# Side-chain substitutions in a minibinder against a Streptomyces HTH cro/C1-type domain-containing protein

The target is an HTH cro/C1-type domain-containing protein from Streptomyces.

Target sequence: MWEARAMTQEPEAPPTVGKVVGENLKALRQERRVTQGALAAELALTGLKWKRTQISDLESARRETVDLGSLVILAQALDVRLHDFFAGEGNVMITPRSEFPEAWAQATRAELRAWLSAEDASFTVMGDDGVRAALDEVRRGGRDILIEADLAFAERYGVDVLEVVKAAGQMWAGSLTEERDRRVAALGELPVGERQAKQGHITRQLTKALVKWMRLDS

Starting binder sequence: MSPLLLRARNLRDIKKEASRLVLKTAQEGYNEKDFKELMEAAKKAGVSKEEIIDILKKYVSLYREENGDDDEEEYQALKEAAQILIEKIKQ

Predicted complex (target, then binder):
């Protein structure tokens, strides 16, 4: 009897990103004694509305992909780095699955972890729900002064203040209000009237730039 | 990091720490060291006692909202744990 093993020498498809991430999410969550339900509530509290079933779907590999933003938020929730979602050995399929094995784009998990670990970019990324939640907390707490210029801009140009804060973040790594205040602070101590006049000039300059950036000057 | 984004990050961190304390309290019982650590972290982050109470209540409410009736025992345990923590804050 010749070996049946020789009949199955086709290469096996490497696991998808969703499968690898899901397995590691489950392990990381269980290690921390966090249930799927408790994690869902925690994510919702911080602005990411995932149902328990969305967590379960990822952990069971019913989802073959996961977006980067979700990974960042999950990493923050679990106090881990992005590379921790790629623990283990072997390959991972980087691109969508193709029926042709020669078209599979894959990397070793070790290489992927090394790439993710070597990244030095220190950048806090918040999803729309997270930024909206933070803005809601500021406003609920009566601290509109922290976003005063952003609110005024939003009202004047008929846009969501969330979009204003996001656009300002792209331009200045801070809100419109924060950039205005930063530039006013750089002027040093001034009499109140002079400070207000310079603040008005700075606000007009920043507004013009933000209008152009957001393409509101049609 | 901008002050607005730093404030949002600090509040997010306190929300996470408070949520985990509720869960740990439900699983293992009240631990005074853990409670004091949360309160000290909240003080450093500029998060008031009233804000923490709101966070604890919201977490329990969101558990029901996001999970429905899937695990009534866990829900009740979290609700009781949050009540214990809220009472400690008010002392």
């Amino acid at each position: 009897m010749w070996e049946a093993r020789a009949m199955t020498q086709e290469p096996e498809a490497p696991p998808t990103v969703g499968k690898v991430v899901g397995e590691n999410l489950k392990a990381l969550r269980q290690e921390r004694r966090v249930t799927q339900g408790a994690l869902a509530a925690e994510l919702a509290l911080t602005g990411l509305k995932w149902k328990r079933t969305q967590i379960s779907d990822l952990e069971s590999a019913r989802r073959e992909t996961v977006d980067l933003g979700s990974l960042v938020i999950l990493a923050q929730a679990l106090d881990v780095r992005l590379h921790d979602f790629f623990a283990g050995e072997g390959n991972v399929m980087i691109t969508p699955r193709s029926e042709f094995p020669e078209a599979w784009a894959q990397a070793t998990r070790a290489e992927l972890r090394a790439w993710l670990s070597a990244e030095d970019a220190s950048f806090t990324v918040m999803g729309d729900d997270g930024v909206r939640a933070a803005l809601d907390e500021v406003r609920r707490g009566g601290r509109d002064i922290l976003i005063e210029a952003d609110l005024a801009f939003a009202e004047r140009y008929g846009v969501d203040v969330l979009e204003v804060v996001k656009a300002a973040g792209q331009m200045w790594a801070g809100s419109l209000t924060e950039e205005r205040d930063r530039r006013v602070a750089a002027l040093g101590e001034l009499p109140v009237g002079e400070r207000q006049a310079k603040q008005g000039h700075i606000t007009r300059q920043l507004t013009k730039a933000l209008v152009k950036w957001m393409r509101l000057d049609s | 990091m901008s002050p607005l984004l730093l404030r949002a990050r600090n509040l997010r961190d306190i929300k996470k720490e408070a949520s985990r304390l509720v869960l740990k309290t439900a699983q293992e019982g009240y631990n005074e060291k853990d409670f004091k650590e949360l309160m000290e972290a909240a003080k450093k982050a500029g998060v008031s006692k009233e804000e923490i109470i709101d966070i604890l209540k919201k977490y329990v409410s969101l558990y029901r909202e996001e999970n429905g009736d899937d695990d009534e025992e866990e829900y009740q345990a979290l609700k009781e744990a949050a009540q214990i923590l809220i009472e400690k804050i008010k002392q």

Every structure here is a prediction, and every binding outcome is inferred from those structures without any measurement.

## Round 1: Glu28Asp + Tyr63Met + Glu66Gln + Asn67Tyr

With these four substitutions, computed binding goes down sharply, and the starting design remains the current lead.

The variant cannot be placed reliably on the target, so only the old contacts are available to interpret. Binder Glu28 and Glu66 form salt bridges with target Arg33 and Lys51. Binder Tyr63 lies over target Gly37, Ala38 and Ala41, while Asn67 hydrogen-bonds to the backbone of that glycine. Such small target residues allow a close approach, which may make the fit sensitive to shape. No single substitution can be blamed.

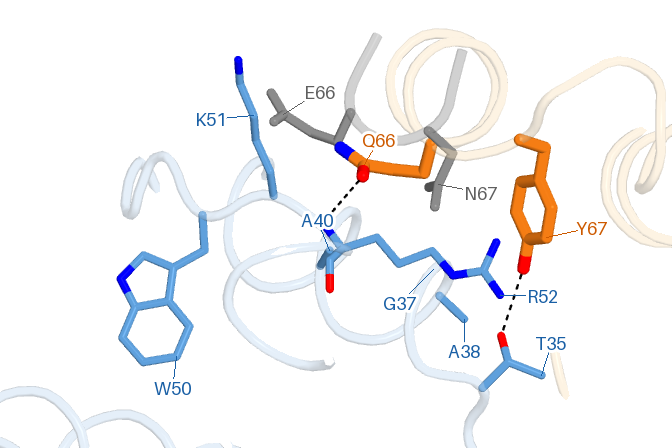
Glu66Gln and Asn67Tyr near target Gly37, Ala40, Lys51 and Arg52, with old side chains in gray, new ones in orange and target residues in blue. Dashes in these pictures mark polar contacts in a single prediction; the text follows the consensus of the predictions, so the two can differ.

## Round 2: Lys24Tyr

The Lys24Tyr variant is predicted to bind more tightly and becomes the current lead.

In binder helix 1, Lys24 has no consistent partner, whereas tyrosine hydrogen-bonds to the backbone of target Arg32. The substitution also removes a positive charge near target Arg32 and Arg33, and either effect could help. Elsewhere, binder Pro3 and Leu4 lose packing against target Glu178 and Ile147, and binder Arg7 no longer sits near the like charge of target Arg143.

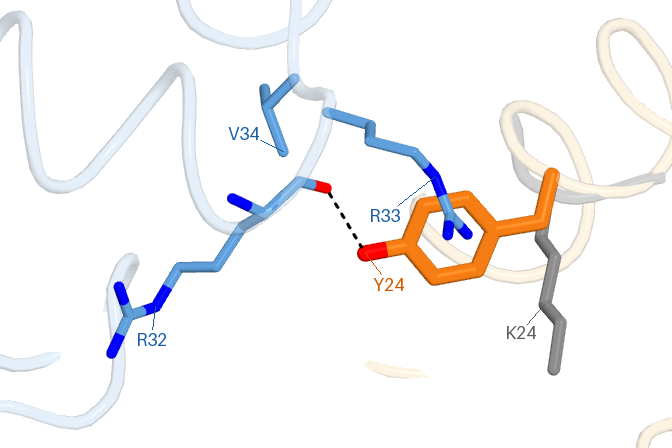
Lys24Tyr beside target Arg32, Arg33 and Val34.

## Round 3: Ile55Lys

Ile55Lys has a strongly negative predicted effect and is discarded.

Ile55, in binder helix 3, only grazes target Leu45, and lysine makes no lasting contact. Binder Lys15 also loses its packing on Leu45 and Asn67 its packing on target Arg52, although binder Arg20 gains some on target Glu42. These shifts hardly explain so large a drop. Possibly the isoleucine supports the binder's own helix packing, where a charge would be costly.

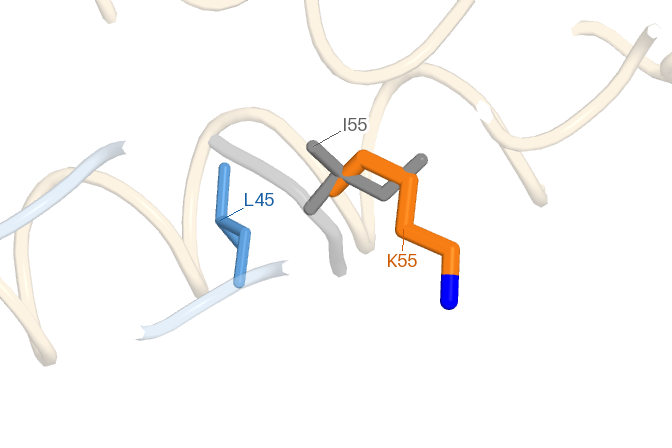
Ile55Lys next to target Leu45.

## Round 4: Tyr59Ile + Leu62Met + Asn67Thr + Asp71Ser

This combination is far inferior by the score, so the current lead stands.

No trustworthy complex emerges. In the lead, binder Tyr59 covers target Ala41, Glu42 and Leu45, and binder Leu62 rests against target Ala44 and Leu45. Asn67 supplies its bond to target Gly37, while loop residue Asp71 has no regular partner. Isoleucine and threonine branch close to the backbone and may fail to reach as the originals do, but the individual effects cannot be separated.

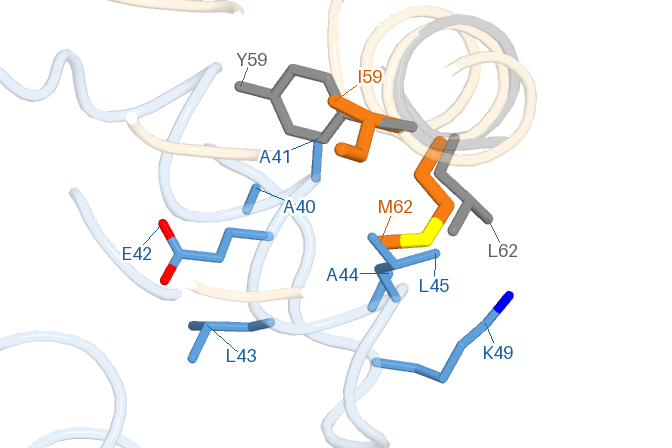
Leu62Met and Tyr59Ile, overlaid on the earlier design's pose, near target Ala41, Glu42, Ala44 and Leu45.

## Round 5: Gln27Tyr

Computed binding goes down with Gln27Tyr, which is not kept.

Gln27, in binder helix 1, hydrogen-bonds to the backbone of target Arg33. Tyrosine gives up that bond and merely brushes target Thr35. A flexible amide probably suits this spot because it can meet the backbone at a distance and angle that a rigid ring cannot.

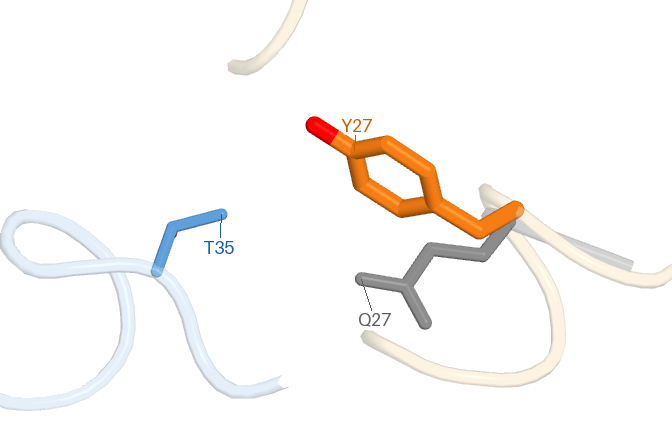
Gln27Tyr near target Thr35, with the old binder superimposed on the new pose.

## Round 6: Ser19Ala + Glu51Gln + Lys58Glu + Glu66Met

Together these substitutions are superior by the score, and all four pass into the current lead.

The clearest change is at binder position 66 in helix 3. Glutamate touches target Ala44 and forms a salt bridge with target Lys51. Methionine gives up the bridge but packs against target Ala40, Ala44 and Lys49, keeping the main-chain hydrogen bond to Arg52. A flexible nonpolar chain plausibly suits alanine methyl groups and the hydrocarbon stem of a lysine.

Binder Ala19 and Glu58 keep their predecessors' contacts with target Glu42 and Leu45, respectively, and binder position 51 has no stable partner before or after. Binder Arg12 gains a hydrogen bond to the backbone of target Thr46. The credit belongs to the set as a whole.

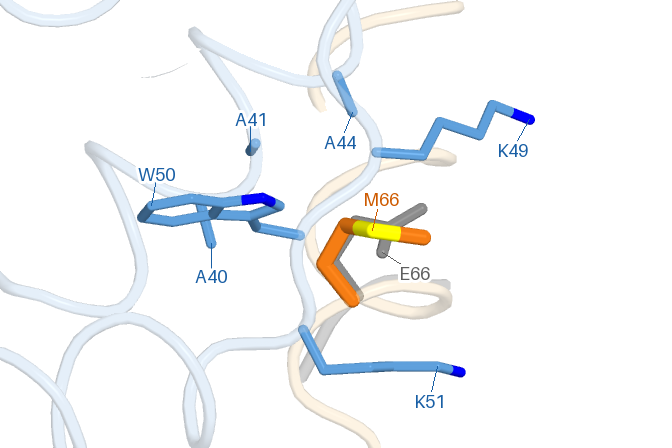
Glu66Met among target Ala40, Ala44, Lys49 and Lys51.

## Round 7: Leu6Pro

Leu6Pro leaves computed binding essentially unchanged, and the lead keeps leucine.

Neither residue holds a contact with the target. Proline usually disrupts helices, but it may be tolerated here because position 6 lies near the start of binder helix 1.

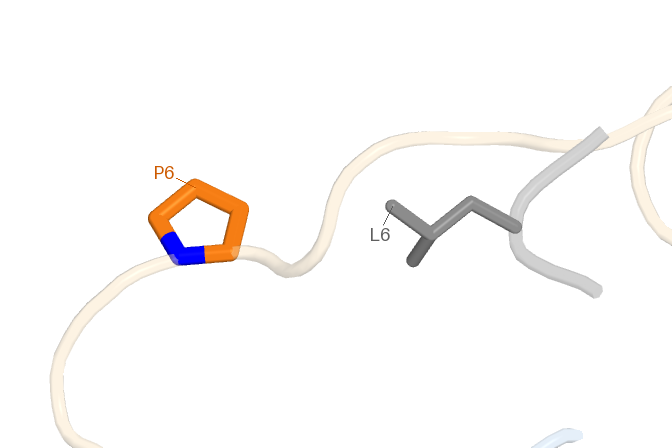
Leu6Pro, with the old binder superimposed on the new pose and no target residue close enough to draw.

## Round 8: Met66His

The Met66His variant is predicted to bind more weakly, so methionine stays.

Histidine retains packing on target Ala44 and Lys49 and adds a hydrogen bond to the backbone of Trp50, but it loses Ala40. Neighboring binder Glu65 loses its salt bridge with target Lys49 and its backbone hydrogen bond with Lys51. Farther away, binder Arg12 loses its bond to target Thr46, while Lys16 gains contact with target Glu42. The new hydrogen bond apparently does not repay the disturbance caused by a stiffer, more polar side chain.

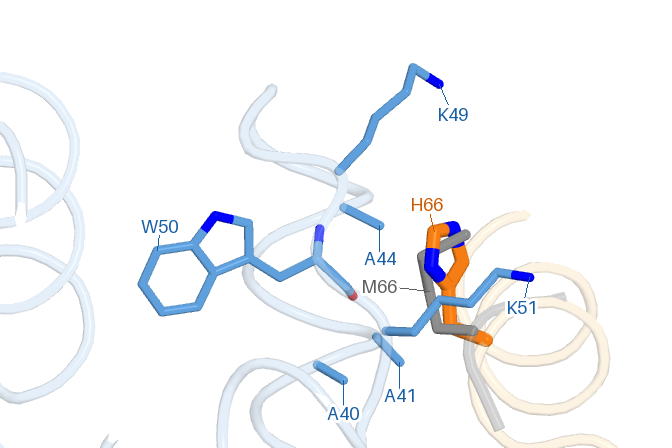
Met66His near target Ala40, Ala44, Lys49 and Trp50.

## Round 9: Arg20Phe + Leu23Phe + Ile55Leu + Met66Glu

Computed binding goes down steeply for this set, and none of it is retained.

The model finds no convincing binding arrangement. In the lead, binder Arg20 forms a salt bridge with target Glu42 and a hydrogen bond to the backbone of Ala77, and phenylalanine can make neither. Binder Leu23 fits against target Val34 and Ala38, Ile55 touches target Leu45, and Met66 covers the patch around target Ala40. Glutamate at 66 is compatible with the complex in earlier leads, so that reversal alone seems an unlikely cause.

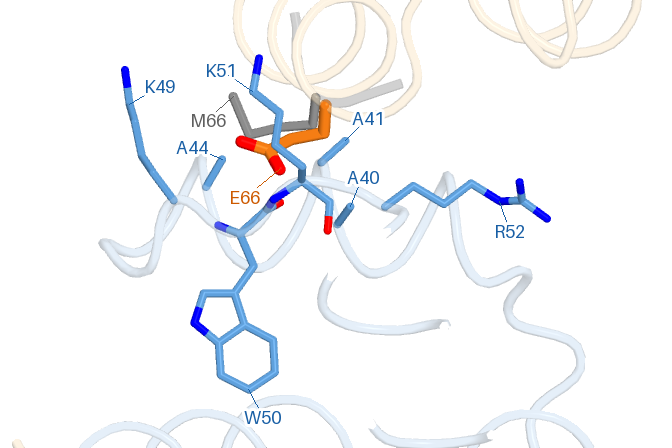
Met66Glu, overlaid on the earlier design's pose, near target Ala40, Ala44, Lys49 and Lys51.

## Round 10: Tyr24Trp + Glu28Asp + Tyr59Lys + Glu74Leu

The predicted effect of these four is heavily negative, and the current lead is unchanged.

The variant's placement is too uncertain to read contacts from. Each replaced binder residue has a polar link to the target: Tyr24 to the Arg32 backbone, Glu28 to Arg33, Tyr59 to the Ala38 backbone, and Glu74 to Thr35. Lysine at 59 would also put a charge against a largely nonpolar patch. Glu28Asp appears in round 1 as well, but neither round tests it alone.

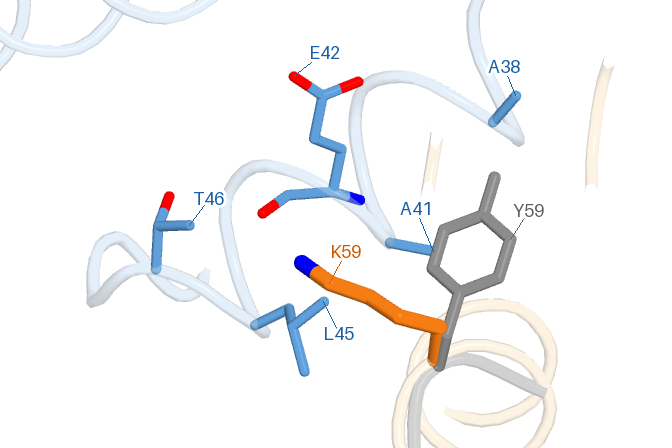
Tyr59Lys, overlaid on the earlier design's pose, near target Ala38, Ala41, Glu42 and Leu45.

## Round 11: Arg12Leu + Glu58Lys + Asp70Phe + Glu74Lys

This variant is inferior by the score and is set aside.

All four binder positions still touch their target partners, but three polar links disappear. Leu12 cannot hydrogen-bond to the Thr46 backbone, Phe70 cannot form a salt bridge with Arg52, and Lys74 lacks the bond to Thr35. Lys58 still rests on target Leu45, while binder Asn67 loses its packing on Arg52. Taken together, the changes suggest that touching the same residues does not replace specific polar pairing.

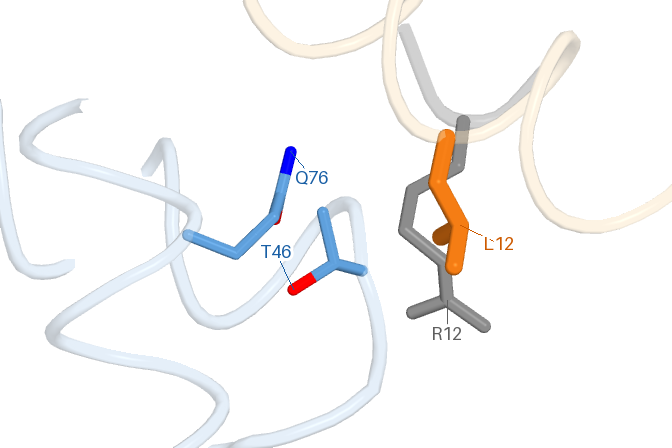
Arg12Leu near target Thr46 and Gln76.

## Round 12: Lys15Arg

The predicted effect of Lys15Arg is neutral, and the lead keeps lysine.

Both side chains, projecting from binder helix 1, lie against target Leu45, and arginine adds a hydrogen bond to its backbone. Meanwhile, target Arg52 loses its packing with binder Asn67 and its salt bridge with Asp70. The gain and losses may cancel, or each may matter little.

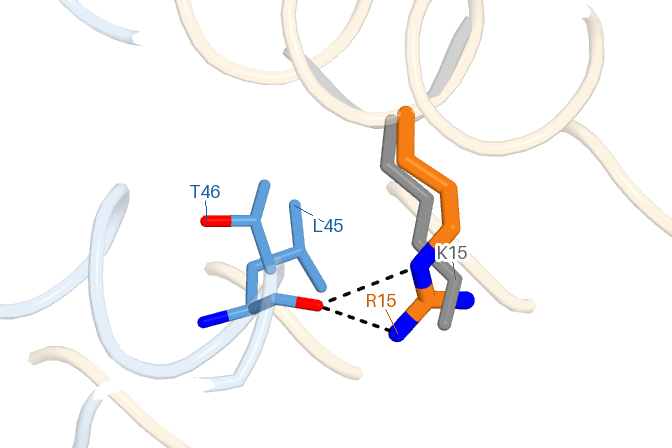
Lys15Arg beside target Leu45 and Thr46.

## Round 13: Arg20Gln

With Arg20Gln alone, the binder is predicted to bind much more weakly, so arginine stays.

Glutamine preserves the hydrogen bond to the backbone of target Ala77, but loses both the salt bridge with Glu42 and the packing on Val34. This helix 1 position therefore seems to need arginine's charge, its length, or both. The phenylalanine of round 9 also lacks the charge, which fits this reading.

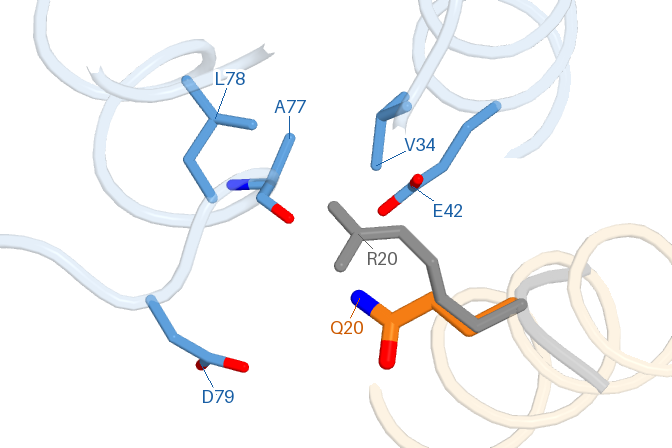
Arg20Gln among target Val34, Glu42 and Ala77.

## Round 14: Asn67Gln

Asn67Gln sends computed binding down and is not adopted.

Glutamine still packs on target Gly37 and Arg52, but the hydrogen bond to the Gly37 backbone is gone, as is binder Arg12's bond to target Thr46. One extra methylene probably carries the amide out of position. The tyrosine and threonine tried here in rounds 1 and 4 also lack asparagine's geometry, though other substitutions accompany them.

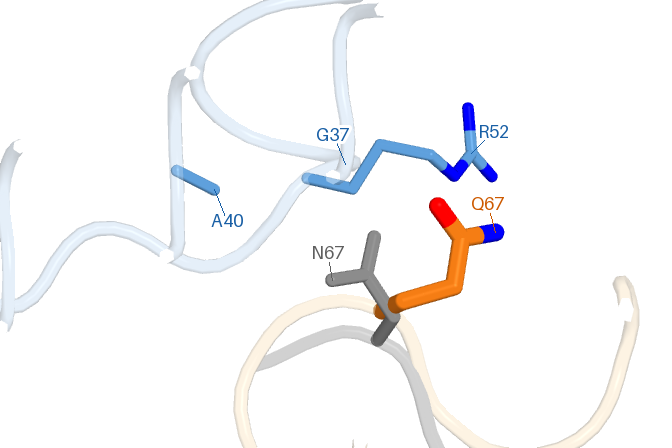
Asn67Gln near target Gly37, Ala40 and Arg52.

## Round 15: Leu23Ile

Leu23Ile is about level with the current lead by the score, and leucine is retained.

Isoleucine keeps the contact with target Ala38 but loses Val34. Binder Arg20 comes near the like charge of target Arg32, and binder Asn67 loses its packing on target Arg52. These changes carry no clear predicted cost, suggesting some freedom among similarly sized aliphatic residues at this helix 1 position.

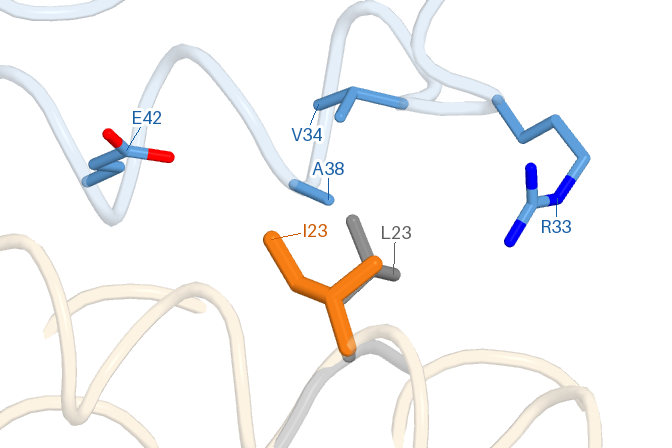
Leu23Ile near target Val34 and Ala38, with the old binder superimposed on the new pose.

## The final design

The best design is the lead from round 6, carrying Ser19Ala + Lys24Tyr + Glu51Gln + Lys58Glu + Glu66Met. It is predicted to bind much more tightly than the starting design, with a confidently modelled interface.

Final binder sequence: MSPLLLRARNLRDIKKEAARLVLYTAQEGYNEKDFKELMEAAKKAGVSKEQIIDILKEYVSLYREMNGDDDEEEYQALKEAAQILIEKIKQ

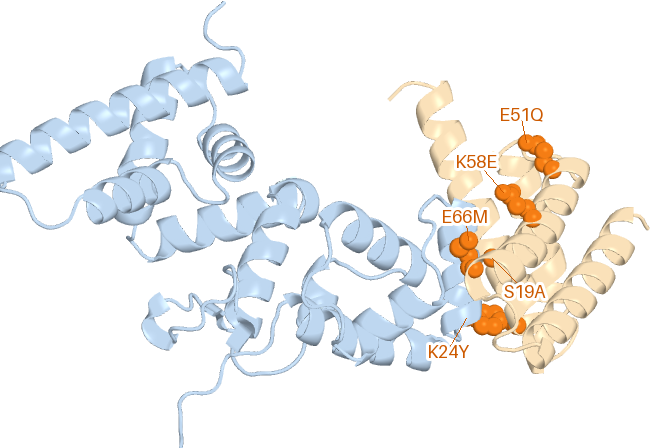
The whole final complex, with the target in pale blue, the binder in pale orange and side chains that differ from the start as orange spheres.

## What the predictions favor for this target

The predictions favor nonpolar cover over the target helix around Gly37 to Leu45, bordered by well-placed polar groups. Binder Leu23, Ile55, Tyr59, Leu62, Tyr63 and Met66 provide that cover. Methionine is preferred to histidine at 66, and either leucine or isoleucine serves at 23. The evidence for positions 59, 62 and 63 comes only from contacts and combined substitutions.

Among the binder's polar residues, single substitutions support arginine at 20 for target Glu42, tyrosine at 24 for the Arg32 backbone, glutamine at 27 for the Arg33 backbone and asparagine at 67 for the Gly37 backbone. Lysine or arginine suits position 15. Binder Arg12, Lys16, Glu28, Glu65, Asp70 and Glu74 add polar links to target Thr46, Asp79, Arg33, Lys49, Arg52 and Thr35, respectively, though none is tested alone.

The predictions argue against putting lysine at binder position 55, removing the long cation at 20, or changing the reach of the amides at 27 and 67. They also discourage replacing several established contacts at once, which usually loses the modelled complex.